# Mutating a nanobody against the B12-binding N-terminal domain of dimethylamine corrinoid protein 1

A binder at this site must cover exposed hydrophobic side chains on a largely helical surface while accommodating the glutamates and asparagine among them. The target is the B12-binding N-terminal domain of dimethylamine corrinoid protein 1 from Methanosarcina acetivorans, and the binder is a 118-residue nanobody. All structures and binding changes are computed, not measured in the laboratory.

Target sequence: MSKEELLQELAGAVITCKKDAVLAAVEKAKGELDPSEIIEKGLAAGMNEVGVLFERGKLFLPHVMMAADAMTAGVEALKDLMPEGSASSK

Starting nanobody: EVQLVESGGGLVQPGGSLTLSCAASGSILRNYIMAWYRQAPGKKRELVAGIARSGFTDYADSVKGRFTISRDNAKNSVYLQMNSLRAEDTAVYYCAVLERAGFPFGHWGQGTLVTVSS

Numbering is sequential along each chain and follows no antibody scheme. Each step mutates the working design, the best nanobody so far, and is compared with it.

## Step 1: F56H

Phe56 in CDR2 rests against target Phe54, Glu55 and Gly57. Were the binder to take on F56H, predicted binding would not change. The histidine cannot be placed reliably, and Phe56 stays.

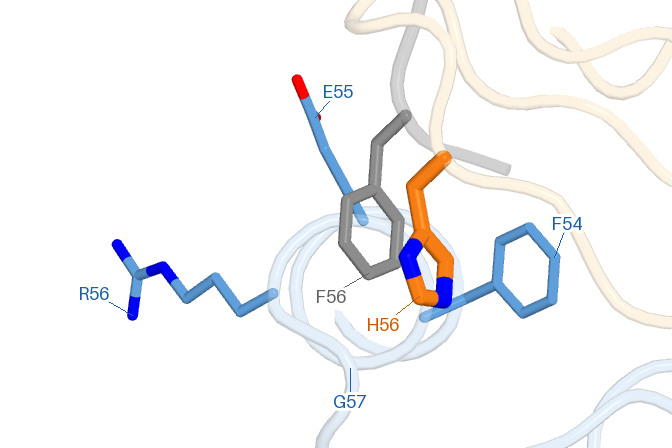
F56H is shown with target Phe54, Glu55, Arg56 and Gly57, with the old side chain gray, the new one orange and target residues blue. Only one of the repeated predictions is pictured each time, with dashes for its possible hydrogen bonds; the description keeps to bonds found in a majority of the models.

## Step 2: F103Y

Phe103 in CDR3 grazes target Thr72. For F103Y, the prediction is weakened binding. The added hydroxyl may be costly to bury, but the structure is uncertain. Phe103 stays.

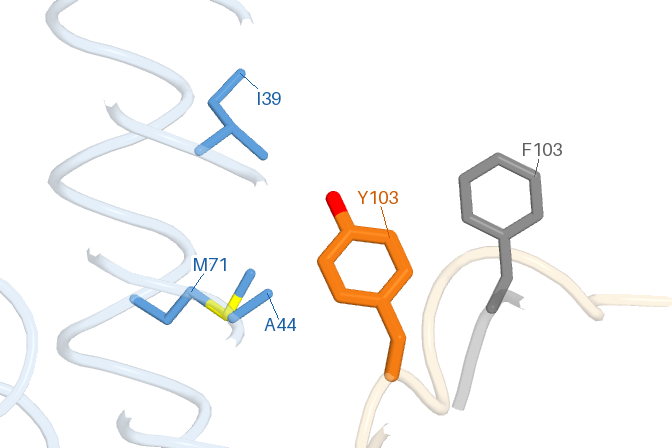
F103Y is shown with target Ile39, Ala44 and Met71, the old binder overlaid on the new pose.

## Step 3: R30S

Arg30 in CDR1 just reaches target Asn48. In predicted binding, R30S is neither a gain nor a loss, and it is dropped. Serine's placement is uncertain, but the arginine appears dispensable.

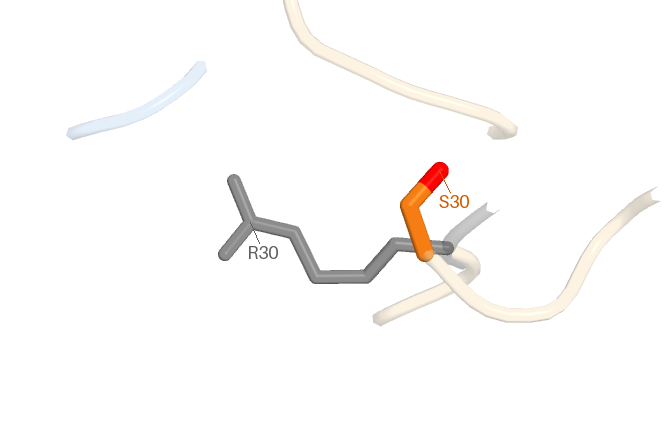
R30S is shown with the old binder overlaid on the new pose.

## Step 4: P104F

Pro104 in CDR3 lightly contacts target Ala68 and Thr72. With P104F, predicted binding would probably fall, so proline stays. No reliable structure emerges to explain this.

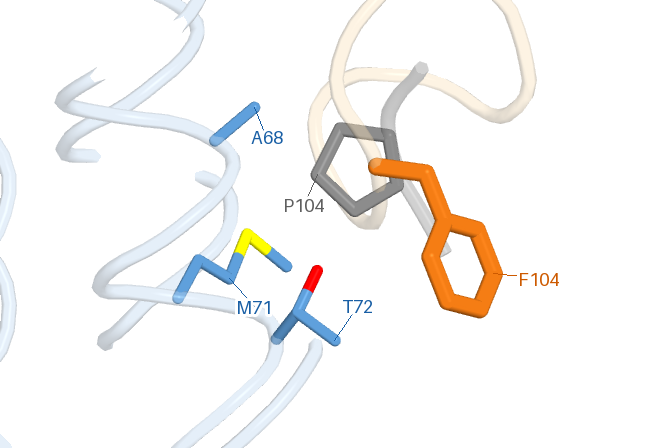
P104F is shown with target Ala68, Met71 and Thr72.

## Step 5: F105I

Phe105 in CDR3 has no persistent target contact. For F105I, computed binding is unchanged. Ile105 meets target Thr72, and binder Tyr32 hydrogen-bonds to target Asn48, without evident benefit. Phe105 stays.

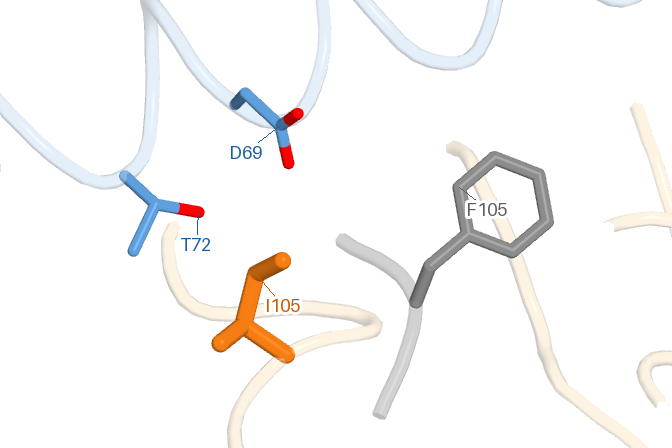
F105I is shown with target Asp69 and Thr72, the old binder overlaid on the new pose.

## Step 6: G50F

Gly50 in CDR2 scarcely reaches target Phe54 and Leu61. In predicted binding, G50F is a setback, and it is discarded. The pose is uncertain, but the ring may be too large for the space.

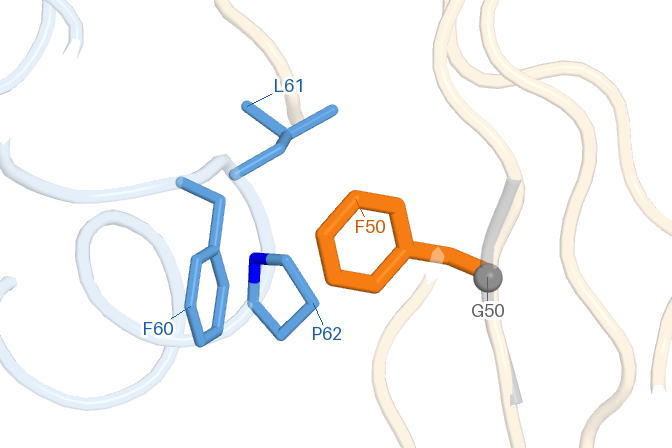
G50F is shown with target Phe60, Leu61 and Pro62, the old binder overlaid on the new pose.

## Step 7: R30H and G50I

Arg30 grazes target Asn48, as Gly50 does target Phe54 and Leu61. Were the binder to take on R30H and G50I, predicted binding would improve, and both enter the working design.

His30 makes no lasting contact, whereas Ile50 nestles against target Phe54, Leu61 and Val64. The binder shifts, bringing its Phe103 onto target Ala44 and Met71. Isoleucine plausibly fills a hydrophobic gap, although this step cannot separate the two mutations.

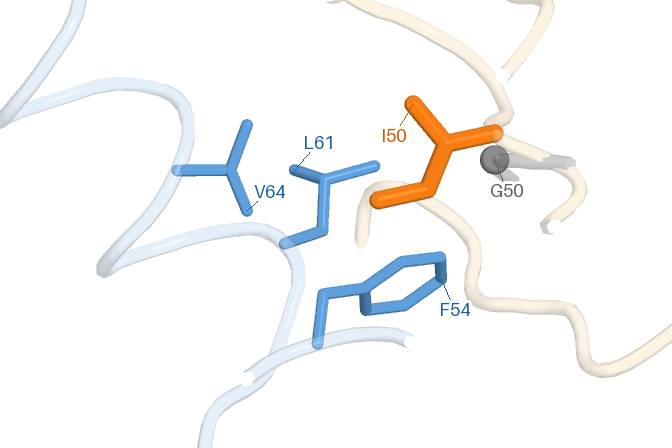
G50I is shown with target Phe54, Leu61 and Val64.

## Step 8: F103V and G106R

In CDR3, Phe103 now lies against target Ile39, Ala44 and Met71, while Gly106 has no stable partner. For F103V with G106R, predicted binding is unchanged, and neither is kept.

Val103 contacts target Ile39, Met71 and Val75, and Arg106 reaches target Met82. Binder Lys44 also nears target Lys19, where repulsion might offset any gain.

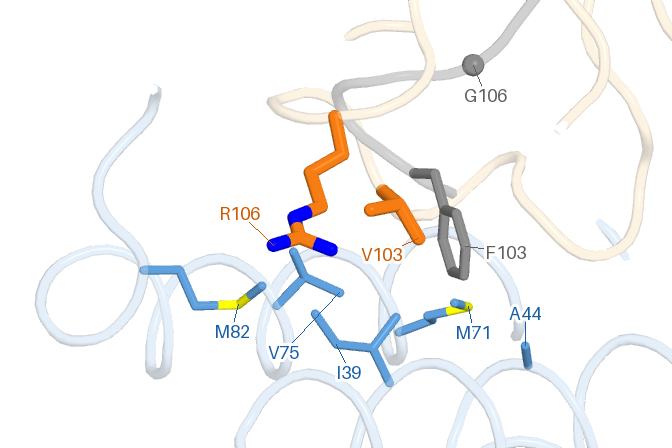
F103V and G106R are shown with target Ile39, Ala44, Met71, Val75 and Met82.

## Step 9: P104F

Pro104 now sits against target Val75. In modelled binding, P104F falls behind the working design, so proline stays. The structure is again unreliable, but both attempts suggest that the loop favors proline's rigidity or compactness.

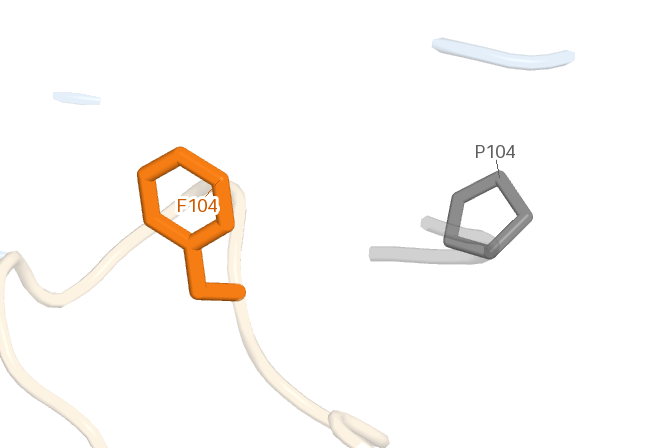
P104F is shown with the old binder overlaid on the new pose.

## Step 10: R100F

Arg100 in CDR3 lacks a consistent target contact. With R100F, predicted binding would weaken, so arginine stays.

Phe100 covers target Ile39, Glu40, Ala44 and Met71, but the binder moves, and its Ile33 and Phe56 lose contacts with target Gly51, Phe54 and Phe60. The new packing apparently displaces more valuable packing.

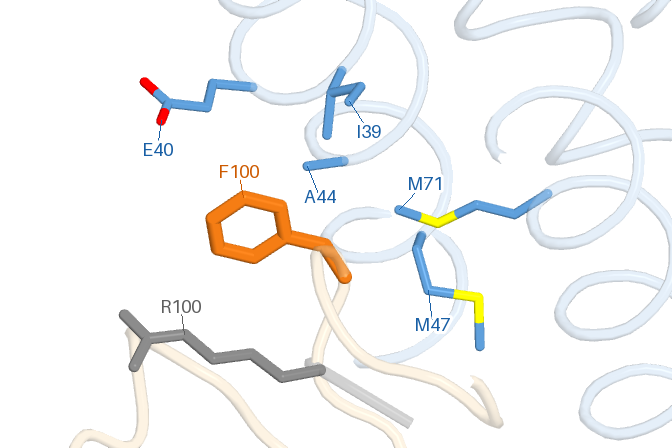
R100F is shown with target Ile39, Glu40, Ala44, Met47 and Met71.

## Step 11: I50G

Ile50 contacts target Phe54, Leu61 and Val64. For the reversion I50G, the prediction is weakened binding, and isoleucine stays.

Glycine loses target Val64 and only brushes the other two. Because His30 is retained, this isolates a contribution from the Ile50 side chain, probably through hydrophobic burial.

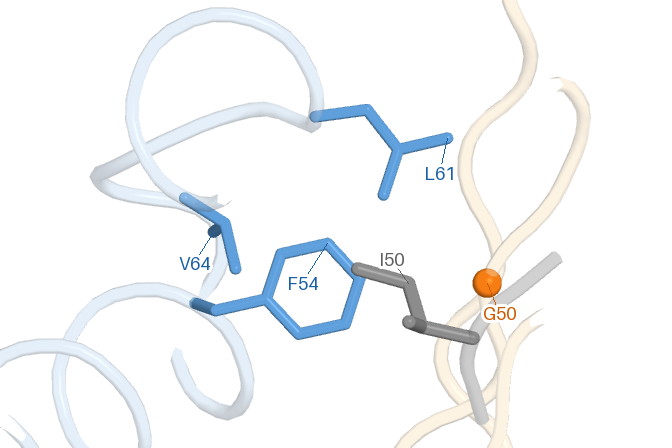
I50G is shown with target Phe54, Leu61 and Val64.

## Step 12: I50A and Y59F

Ile50 occupies that same patch, and Tyr59 in CDR2 skims target Leu61. In predicted binding, I50A with Y59F is neither a gain nor a loss, and the pair is dropped.

Ala50 keeps only target Phe54, Phe59 still skims target Leu61, and binder Arg100 forms a salt bridge with target Glu40. A methyl group may suffice at position 50, or the other changes may compensate.

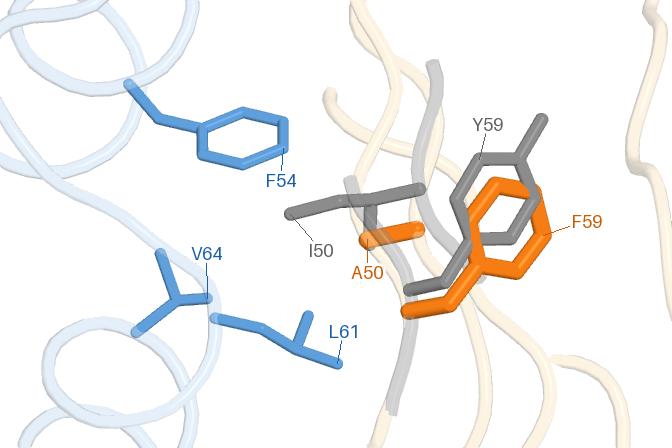
I50A and Y59F are shown with target Phe54, Leu61 and Val64.

## Step 13: I33F and D58V

Ile33 in CDR1 lies against target Gly51 and Phe54. Asp58 in CDR2 contacts target Phe54, Phe60 and Leu61, and hydrogen-bonds to that leucine's backbone. Were the binder to take on I33F and D58V, predicted binding would drop sharply, so neither is kept.

No dependable pose emerges. Valine's side chain cannot form the hydrogen bond, and phenylalanine may crowd the target helix; either or both could be responsible.

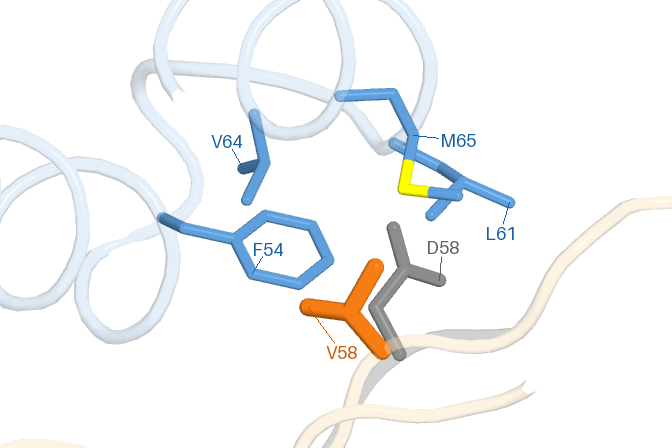
D58V is shown with target Phe54, Leu61, Val64 and Met65, the old binder overlaid on the new pose.

## Step 14: A52F

Ala52 in CDR2 abuts target Phe54 and Glu55. For A52F, computed binding is greatly weakened, and alanine stays. The structure is uncertain, but a ring probably cannot fit where a methyl group already meets the helix.

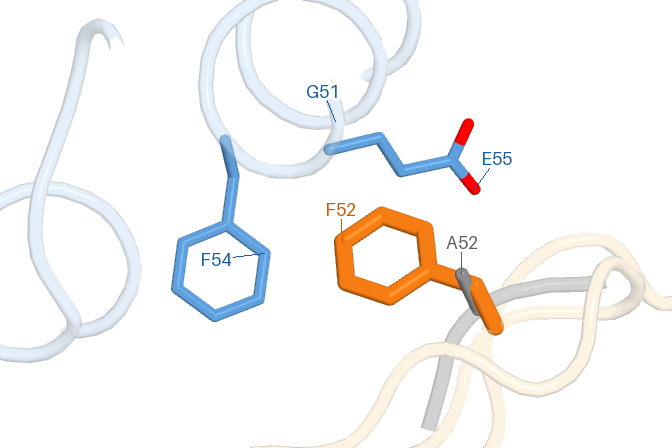
A52F is shown with target Gly51, Phe54 and Glu55, the old binder overlaid on the new pose.

## Step 15: E99D

Glu99 in CDR3 brushes target Met47 and Asn48. In predicted binding, E99D is a slight improvement, and it joins the working design.

Asp99 lightly touches target Ala44, Met47 and Asn48. As the binder shifts, its Ile33 replaces Leu98 against target Val64, and its Phe103 leaves target Ala44 and Met71. The shorter acid may permit better seating, though these exchanges offer no clear explanation.

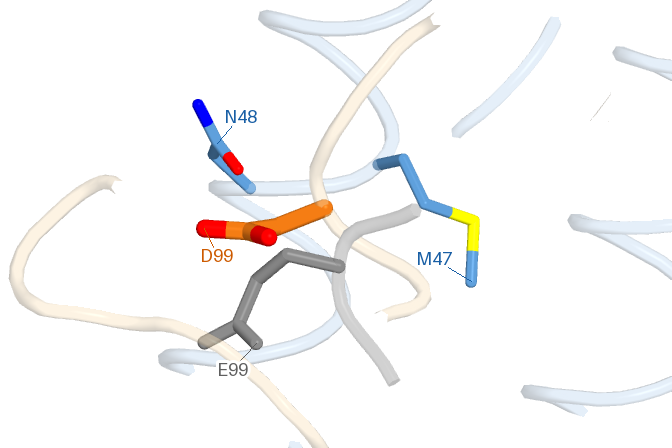
E99D is shown with target Met47 and Asn48.

## Step 16: S54N

Binder Ser54 in CDR2 rests on target Glu55. With S54N, predicted binding would improve, and the mutation is carried forward.

Asn54 keeps that contact and hydrogen-bonds to the glutamate's backbone, while binder Asp99 settles against target Met47. The longer amide likely reaches a partner that serine's hydroxyl does not.

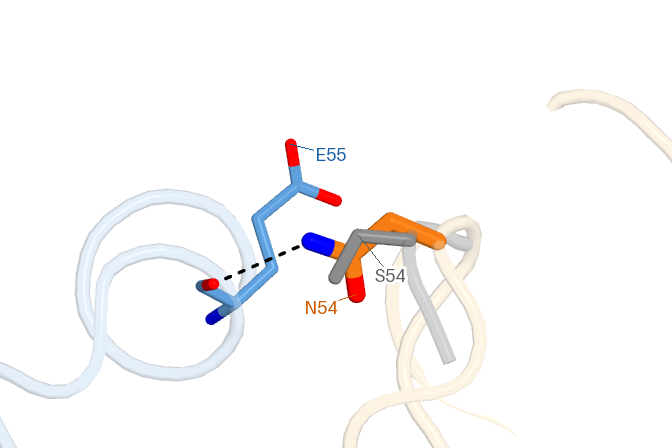
S54N is shown with target Glu55.

## Step 17: Y32N

Tyr32 in CDR1 spans target Asn48, Gly51, Val52 and Glu55. For Y32N, predicted binding is unchanged, and tyrosine stays.

Asn32 only grazes target Asn48. However, binder Leu29 now contacts that residue and the binder's Asn31 backbone hydrogen-bonds to it, so the loop may compensate for the lost ring.

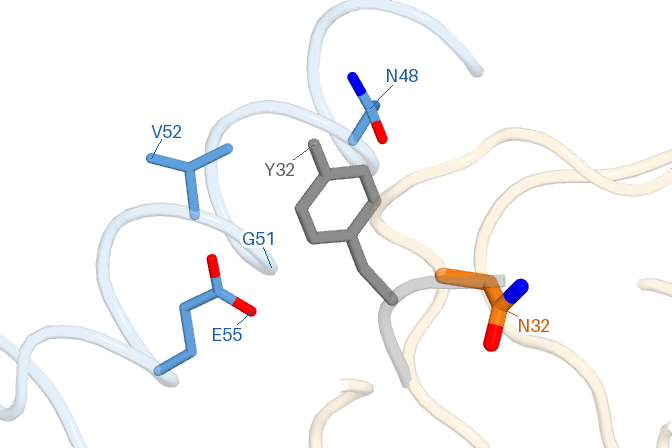
Y32N is shown with target Asn48, Gly51, Val52 and Glu55.

## Step 18: Y59K

Tyr59 makes marginal contact with target Leu61. In predicted binding, Y59K is a setback, and it is discarded.

Lys59 touches that leucine just as lightly. Despite new contacts elsewhere, binder Ile33, Asn54 and Asp99 lose their packing against target Val64, Glu55 and Met47, respectively, suggesting an indirect effect.

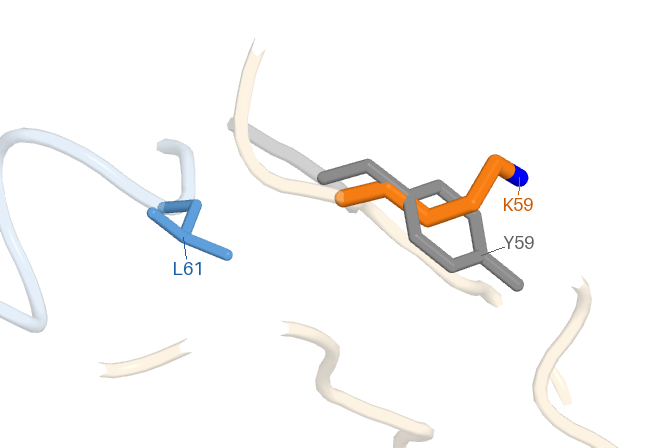
Y59K is shown with target Leu61.

## The design with R30H, G50I, S54N and E99D

The best design is the one reached in step 16. Its predicted binding is far better than that of the starting nanobody, and its interface is modelled with moderate confidence.

Final nanobody: EVQLVESGGGLVQPGGSLTLSCAASGSILHNYIMAWYRQAPGKKRELVAIIARNGFTDYADSVKGRFTISRDNAKNSVYLQMNSLRAEDTAVYYCAVLDRAGFPFGHWGQGTLVTVSS

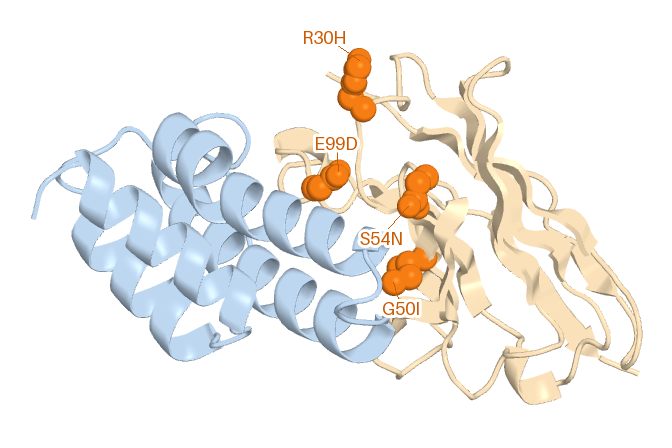
The final complex is shown with the target pale blue, the binder pale orange and side chains that differ from the start as orange spheres.

## What the target wants from a binder

The predictions favor an interface centered on target Phe54, Leu61 and Val64, covered by the binder's aliphatic Ile33, Leu47 and Ile50 and flanked by its Phe56. At position 50, isoleucine outperforms glycine, alanine is tolerated alongside Y59F, and phenylalanine is disfavored. Position 52 appears to need a small side chain.

Around this core, they favor short polar residues that reach the target backbone: Asn54 to target Glu55 and Asp58 to target Leu61, although Asp58 is never mutated alone. Binder Arg53 adds a salt bridge to target Glu55, and aspartate is slightly preferred to glutamate at position 99. Binder positions 30, 32, 56 and 105 tolerate the substitutions tried.

The predictions argue against lysine at binder position 59, tyrosine at 103, the I33F and D58V pair, and phenylalanine at 50, 52, 100 or 104. Overall, they favor modest side chains that fit the existing interface over added aromatic bulk.